Researcher: The target is an SGNH/GDSL hydrolase family protein from a Pyrinomonadaceae bacterium: MGTDNIVYLAPRNPVWNDAWLVTEALILAMRDEVSARGAKFVVVTLSDGPQVLPDPRARQAFMRRLGIEDLFYPDNRIRSLCVRGNIPVITLAPELQAYAEKSGSFLHGFGRDLGNGHWNAGGHRVAGELIAQKLNDCVLGK

The starting nanobody is: QVQLQESGGGLVQAGGSLRLSCAASGNISSLNAMGWYRQAPGKEREFVAAILWKGYAAYADSVKGRFTISRDNAKNTVYLQMNSLKPEDTAVYYCASSDNYYWGQGTQVTVSS

In silico complex, binder last:
């Protein structure tokens, strides 16, 4: 299993427990520092290719192969921290998954690597539109 | 791998104080972070506080101003001083470090109204 796929599992070794402890501490530390300077702090969690494959059977096959129960585990963990901390949070992957499934579009990768790697042009566009909409809502609706 | 042992929990009235200790079996000065999580019955385990290797401390909003995390490298121990305790602080408290895989048994804190 590649090291980047471990993020979908609850921590099972010291490296990932370390990563989570440090990450959660740093999110709160950054919020404190930004707020002390009079600015707003927002957290955005991005997507990874497997989370937003347009074919749900492909997503399910990925989950079964790696023993993943929740593709959104890292997003949900960060959201829970942010909600408890009254930190505006945007978790893109669930909405990008819905978009990819409805449109039949791959949002990651290019050519023979479709579905893997970085956002492609369509992925960047849709993610950017969602972030802009969500940021506007945060300013107006809290 | 550093082994962690929590202690210092107990029953206390609202408004009271407790100090939790997390004793480590090894040198904690090289760890990226040490901290505390807590879990109340029927709820998810949640972040409480952490101290980073450079000494910066981070706190959940629900405990900020009431709890203080500190470390004593000579004793290989991290402390959580809990003041102005509320019934909502009732939970099992777990120590965590950047070098520890296992959740211990934790230490129970019960705050009566």
């Amino acid at each position: 299993m590649g090291t980047d796929n471990i993020v979908y599992l609850a921590p099972r070794n010291p490296v990932w427990n370390d990563a989570w402890l440090v990450t959660e501490a740093l999110i709160l530390a950054m919020r404190d520092e930004v707020s002390a300077r009079g600015a707003k702090f927002v957290v955005v969690t991005l997507s990874d290719g497997p989370q937003v494959l347009p074919d749900p059977r492909a997503r399910q096959a990925f989950m079964r192969r790696l023993g993943i129960e929740d593709l959104f585990y890292p997003d949900n963990r960060i959201r829970s921290l942010c909600v408890r901390g009254n930190i505006p949070v945007i978790t893109l992957a669930p909405e990008l998954q819905a978009y990819a499934e409805k449109s039949g579009s791959f949002l990651h990768g290019f050519g023979r690597d479709l579905g893997n790697g970085h956002w492609n042009a369509g992925g960047h566009r849709v993610a950017g539109e969602l972030i802009a909409q969500k940021l506007n809502d945060c300013v107006l609706g809290k | 791998q550093v082994q962690l042992q929590e202690s210092g929990g107990g029953l206390v009235q609202a408004g009271g104080s407790l100090r939790l200790s997390c004793a480590a079996s090894g040198n904690i000065s090289s760890l990226n972070a040490m901290g505390w999580y807590r879990q109340a019955p029927g709820k998810e385990r949640e972040f409480v506080a952490a101290i980073l290797w450079k000494g910066y401390a981070a706190y959940a909003d629900s405990v900020k101003g009431r709890f203080t995390i500190s470390r004593d490298n000579a004793k290989n121990t991290v402390y959580l001083q809990m003041n102005s305790l509320k019934p909502e602080d009732t939970a099992v408290y777990y120590c965590a470090s950047s070098d520890n895989y296992y959740w211990g048994q934790g230490t129970q804190v019960t705050v009566s109204s």

Modeller: All structures and binding changes discussed here are computational predictions, not experimental observations.

Researcher: How does the binder mutant Leu52Pro/Tyr101Arg fare against the target, compared with the starting design?

Modeller: It is predicted to fare far worse. In the binder, Leu52 of CDR2 grazes target Ala25 and Leu26, while Tyr101 of CDR3 rests against target Pro14. The mutant has no reliable bound arrangement. Proline may distort CDR2, and arginine may suit Pro14 less than an aromatic ring does, but the two effects cannot be separated. The starting design remains the template, the best design so far, on which each mutant is built.

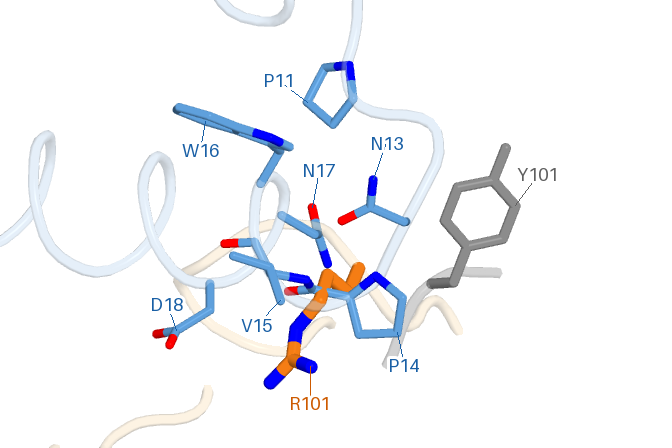
Tyr101Arg is overlaid on the template's pose near target Pro14, Asn17 and Asp18, with the old side chain gray, the new one orange and target residues blue. Dashes in these pictures mark polar contacts in a single prediction; the text counts only contacts that most of the models share.

Researcher: Is complex formation favoured or disfavoured by Leu52Val?

Modeller: Strongly disfavoured, in the prediction. The binder can no longer be placed with confidence. Valine is still hydrophobic, but it is shorter and branches nearer the backbone, so leucine's reach or shape beside target Ala25 and Leu26 may matter more than its light contact suggests.

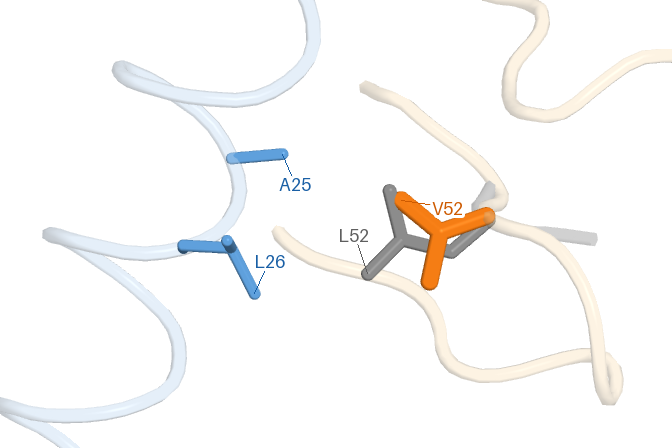
Leu52Val is shown beside target Ala25 and Leu26.

Researcher: Is binding lower or higher after Ser98Pro?

Modeller: Predicted binding is much lower. The binder's Ser98, in CDR3, brushes target Pro14, Asp18 and Leu21, and with proline no dependable complex emerges. Proline removes a hydroxyl and a backbone hydrogen-bond donor and restricts the backbone, which could upset the loop's shape.

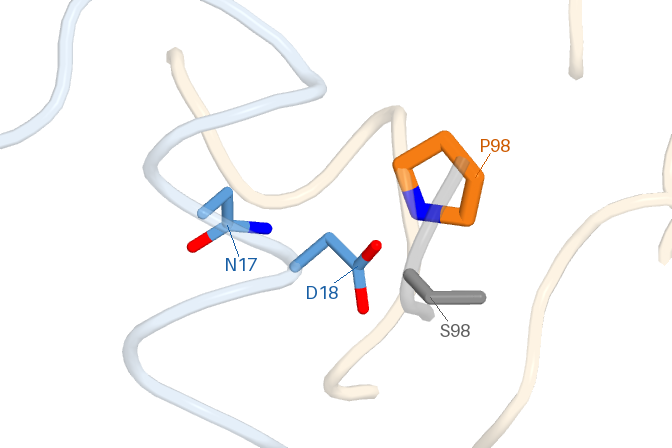
Ser98Pro is overlaid on the template's pose near target Asn17 and Asp18.

Researcher: How would Tyr59Asp/Ser98Gly change engagement with the target?

Modeller: It is expected to weaken engagement greatly, leaving the binder's placement uncertain. Tyr59 in the binder's CDR2 lies just within reach of target Leu28 and Arg31. Aspartate puts a charge near that leucine, while glycine may loosen CDR3. Either change could be responsible.

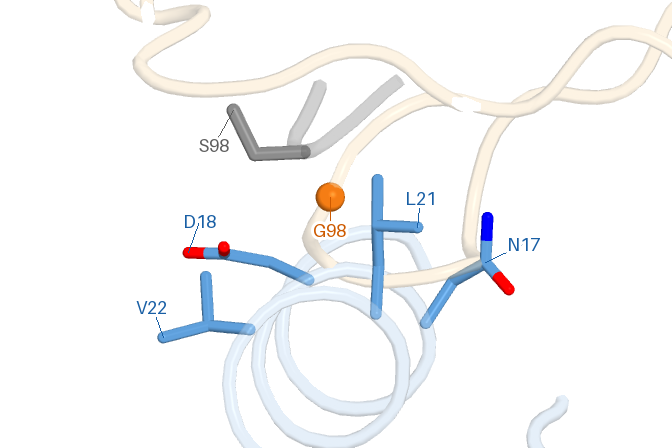
Ser98Gly is overlaid on the template's pose near target Asp18, Leu21 and Val22.

Researcher: Does Leu52Arg favour binding or disfavour it?

Modeller: The prediction heavily disfavours it and offers no trustworthy complex. The original leucine faces target Ala25 and Leu26, a nonpolar patch that probably cannot compensate for burying a long, charged side chain.

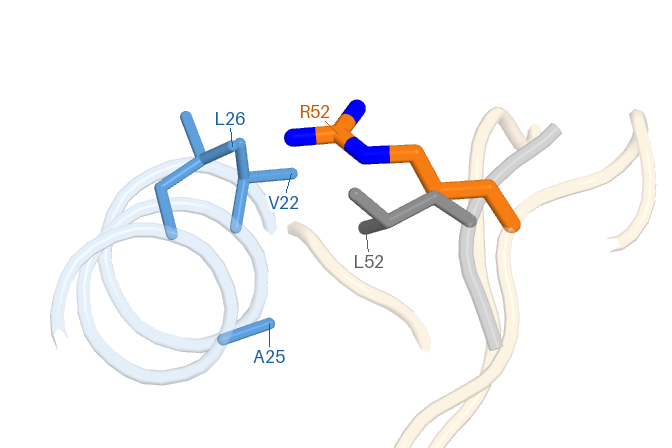
Leu52Arg is overlaid on the template's pose near target Val22, Ala25 and Leu26.

Researcher: How does Asn32Asp/Leu52Ile fare compared with the template?

Modeller: It is predicted to fare worse. Binder position 32, in CDR1, makes no lasting target contact as either residue. Isoleucine sits more firmly against target Leu26 than leucine does, and binder Ala96 gains contact with target Leu21. These added contacts do not explain the decline.

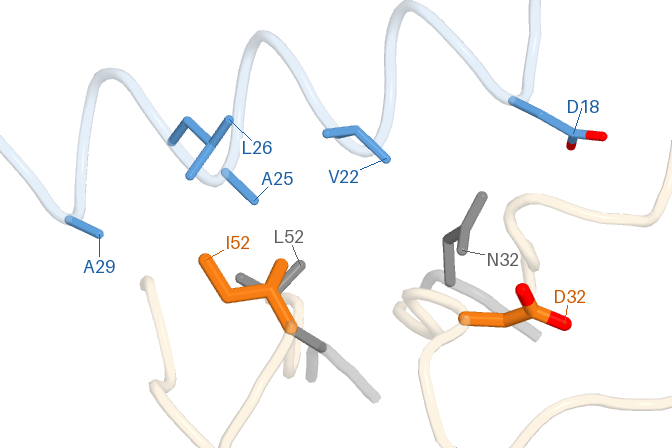
Asn32Asp/Leu52Ile is shown with target Asp18, Val22, Ala25, Leu26 and Ala29.

Researcher: Is complex formation favoured or disfavoured by Asn100Gly?

Modeller: Favoured, according to the prediction. Asn100 in the binder's CDR3 only skims target Pro14. Glycine lightly meets both Pro14 and Asp18, and binder Ala96 settles against target Leu21. Having no side chain and more backbone freedom, glycine may let the loop fit the target helix more closely. This mutant becomes the template.

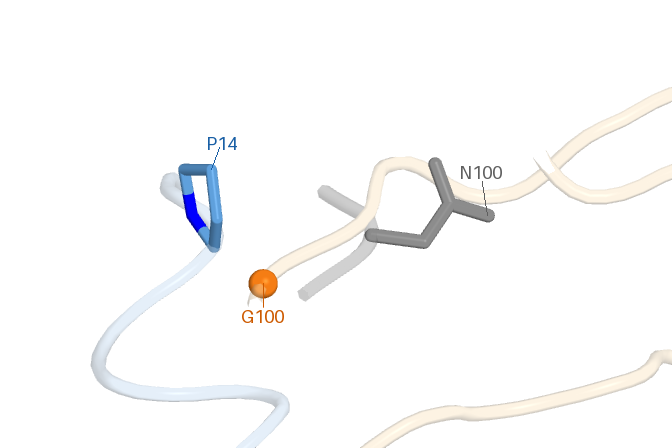
Asn100Gly is shown beside target Pro14.

Researcher: Is binding lower or higher after Tyr59Val?

Modeller: Computed binding is lower. Valine keeps the faint contact with target Leu28 but no longer reaches Arg31. Binder Leu52 closes on target Leu26, yet binder Glu46, Phe47 and Tyr56 lose their packing against target Arg84, Leu81 and Ala29, respectively. A peripheral tyrosine may therefore help set how the whole binding face sits.

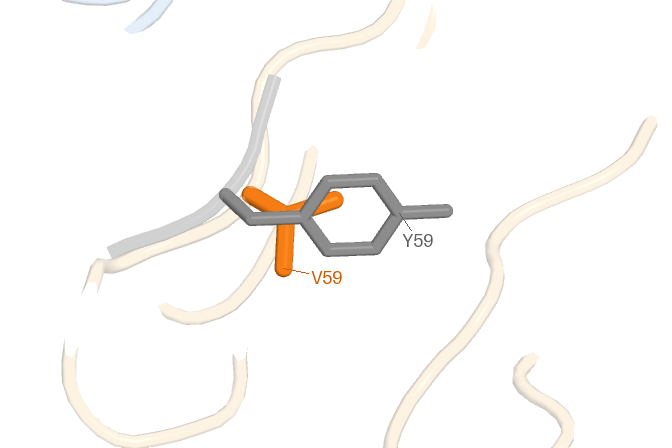
Tyr59Val is shown with no target residue near enough to be drawn.

Researcher: How would Ala50Tyr change engagement?

Modeller: It sharply weakens predicted engagement. Ala50 in the binder's CDR2 lightly touches target Leu21 and Ala25 in the template. Tyrosine yields no convincing bound structure, plausibly because its ring is too large for the space against the helix.

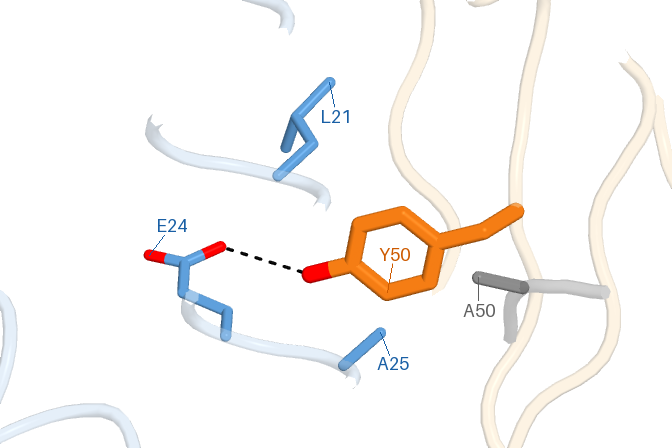
Ala50Tyr is shown with target Leu21, Glu24 and Ala25.

Researcher: Does Ser98Arg favour binding or disfavour it?

Modeller: It is predicted to disfavour binding strongly. The serine now grazes target Asp18, Leu21 and Val22. Arginine could in principle pair with that aspartate, but no reliable complex supports this. Its bulk may outweigh any benefit from the opposite charges.

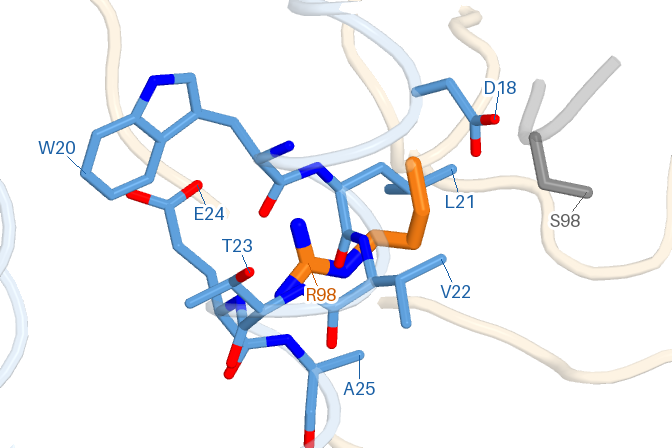
Ser98Arg is overlaid on the template's pose near target Asp18, Leu21 and Val22.

Researcher: How does Tyr101Gln fare against the target?

Modeller: Far worse than the template, by prediction. The binder's Tyr101 now leans against target Asn17, and with glutamine the binder finds no clear position. Glutamine can form hydrogen bonds but lacks the broad, rigid ring, which suggests that polarity alone is not enough here.

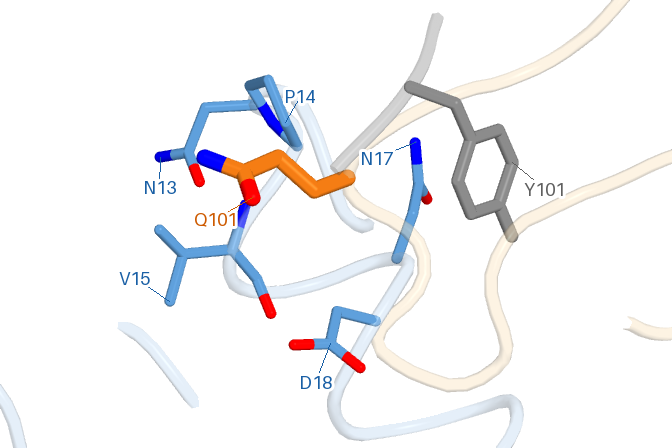
Tyr101Gln is overlaid on the template's pose near target Pro14, Asn17 and Asp18.

Researcher: Is complex formation favoured or disfavoured by Ala33Val/Asp99Ser?

Modeller: It is predicted to be favoured. Ala33 in the binder's CDR1 hardly reaches target Leu21 and Val22, whereas valine nestles against both. In CDR3, Asp99 has no stable target contact, while serine brushes target Asp18. Binder Trp53 gains contact with target Leu26, and binder Tyr56 loses target Ala29. Valine may fill a hydrophobic gap and serine may ease repulsion from Asp18, but neither can be credited alone. Both join Asn100Gly in the template.

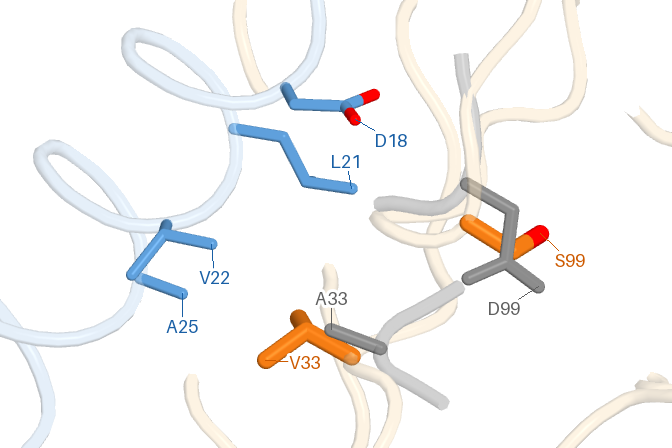
Ala33Val/Asp99Ser is shown with target Asp18, Leu21, Val22 and Ala25.

Researcher: Is binding lower or higher after Asn32Leu/Ala58Val?

Modeller: Modelled binding is much lower, with no dependable placement. Binder Asn32 has no persistent target contact, but Ala58 in CDR2 fits against target Ala25, Leu28 and Ala29. Valine may crowd that site, although leucine could also disturb CDR1.

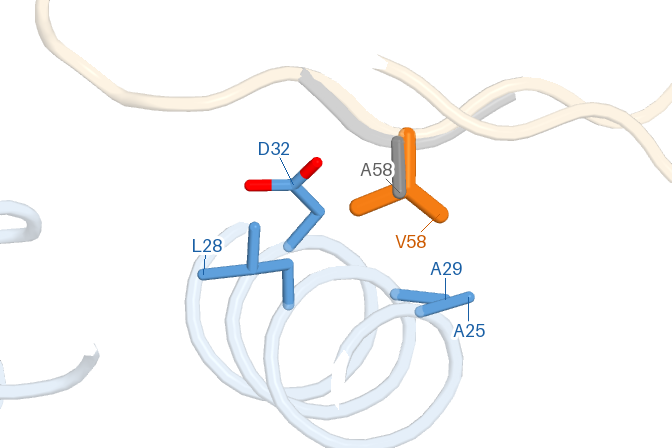
Ala58Val is overlaid on the template's pose near target Ala25, Leu28 and Ala29.

Researcher: How would Ala58Val/Tyr101Gln change engagement?

Modeller: It is expected to weaken engagement severely, and the new contacts cannot be resolved. In this template, binder Tyr101 lies against target Asn17 and hydrogen-bonds to it through both backbone and side chain. Glutamine alone is already damaging in the previous template, so this mutant says little about valine at binder position 58.

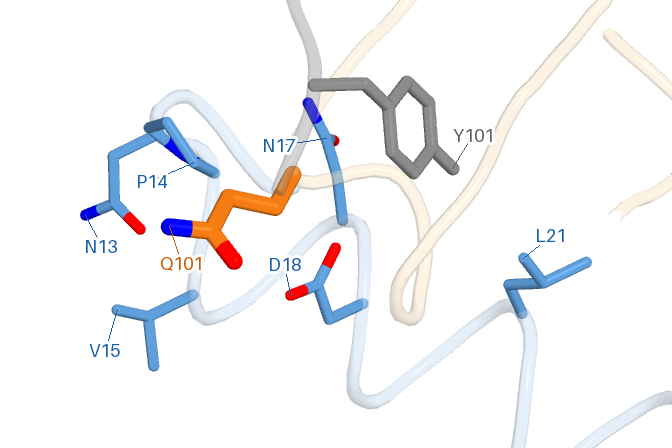
Tyr101Gln is overlaid on the template's pose near target Pro14, Asn17 and Leu21.

Researcher: Does Ser98Phe favour binding or disfavour it?

Modeller: It strongly disfavours predicted binding. Serine's light contacts with target Asp18, Leu21 and Val22 give way to an ill-defined complex. Together with the proline and arginine results, this suggests that the position needs a small residue that preserves the loop's shape. Smallness may not suffice, though glycine's poor result is confounded by Tyr59Asp.

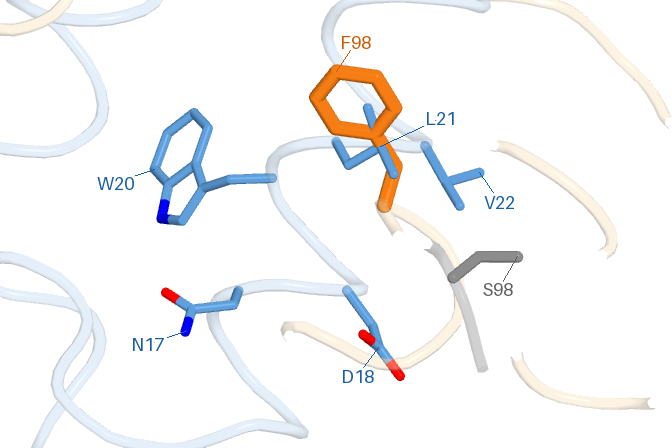
Ser98Phe is overlaid on the template's pose near target Asp18, Leu21 and Val22.

Researcher: How does Leu52Ile/Ala96Ser fare compared with the template?

Modeller: It fares far worse in the prediction, with no credible bound arrangement. Binder Leu52 now sits firmly against target Ala25 and Leu26, and Ala96 in CDR3 against target Leu21. Isoleucine alters the shape of one hydrophobic contact, and serine brings a hydroxyl to the other. Both could contribute.

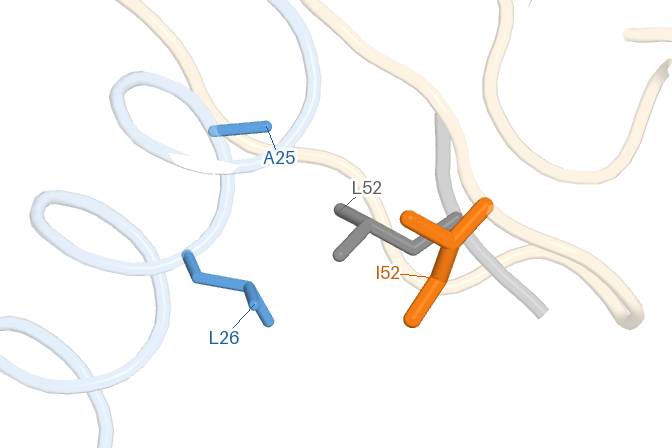
Leu52Ile is overlaid on the template's pose near target Ala25 and Leu26.

Researcher: Is complex formation favoured or disfavoured by Ser97Arg/Tyr101Phe?

Modeller: Strongly disfavoured, as computed. Ser97 in the binder's CDR3 skims target Asp18 and Leu21, while arginine retains only the Leu21 contact. Phenylalanine keeps the packing and its own backbone's hydrogen bond with target Asn17 but, lacking the hydroxyl, loses the bond to that residue's backbone. Binder Trp103 gains contact with Asn17. The missing hydroxyl, arginine's bulk and charge, or both may account for the decline.

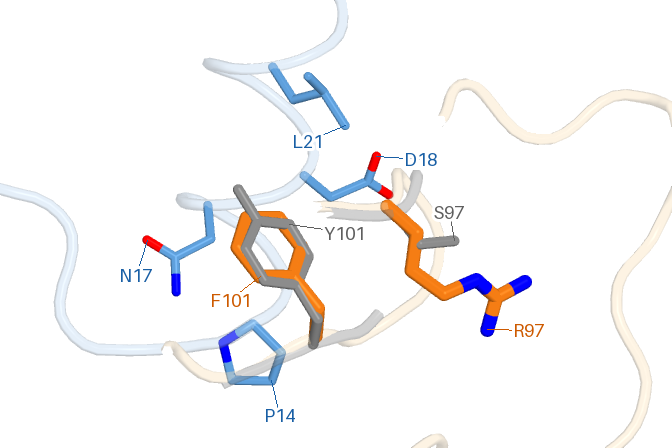
Ser97Arg/Tyr101Phe is shown with target Pro14, Asn17, Asp18 and Leu21.

Researcher: Which design is best overall?

Modeller: Ala33Val/Asp99Ser/Asn100Gly is predicted to bind better than the start, with moderate confidence in its interface. Its sequence is: QVQLQESGGGLVQAGGSLRLSCAASGNISSLNVMGWYRQAPGKEREFVAAILWKGYAAYADSVKGRFTISRDNAKNTVYLQMNSLKPEDTAVYYCASSSGYYWGQGTQVTVSS

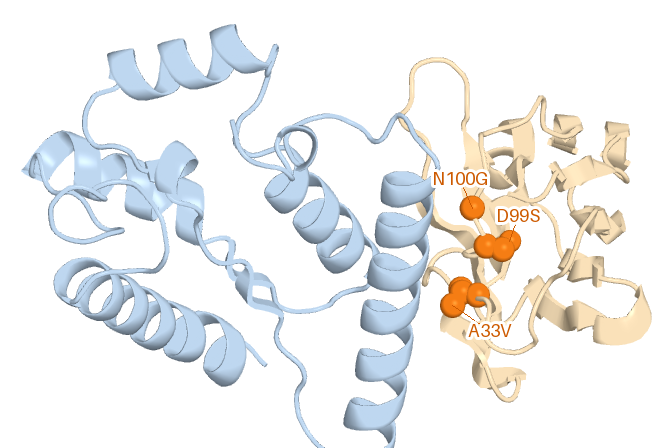
The whole final complex is shown with the target pale blue, the binder pale orange and the side chains that differ from the start as orange spheres.

Researcher: What does this target want from a binder?

Modeller: The predictions favour a closely fitted hydrophobic face along the target's helix. Binder Val33, Tyr37 and Ala96 gather around target Leu21, binder Leu52 and Trp53 cover target Leu26, and binder Phe47 and Ala58 meet target Ala25 and Leu28. The framework adds polar contacts: Tyr37 hydrogen-bonds to target Glu24, and binder Glu46, Asp61 and Lys64 form salt bridges with target Arg84, Arg31 and Asp32, respectively, though no mutant tests these directly.

In CDR3, the predictions favour small residues followed by tyrosines: Ser98, Ser99, then Gly100, whose backbone bonds to target Asp18, with Tyr101 holding target Asn17 and Tyr102 resting on target Pro14. On the binder, they argue against bulk at positions 50 and 98, proline at 98, and the tested replacements for Leu52, Tyr59 and Tyr101. Keeping Ala58, Ala96 and Ser97 also looks prudent, on the weaker evidence of paired changes. Even a residue that only grazes this target may need to keep its size and shape.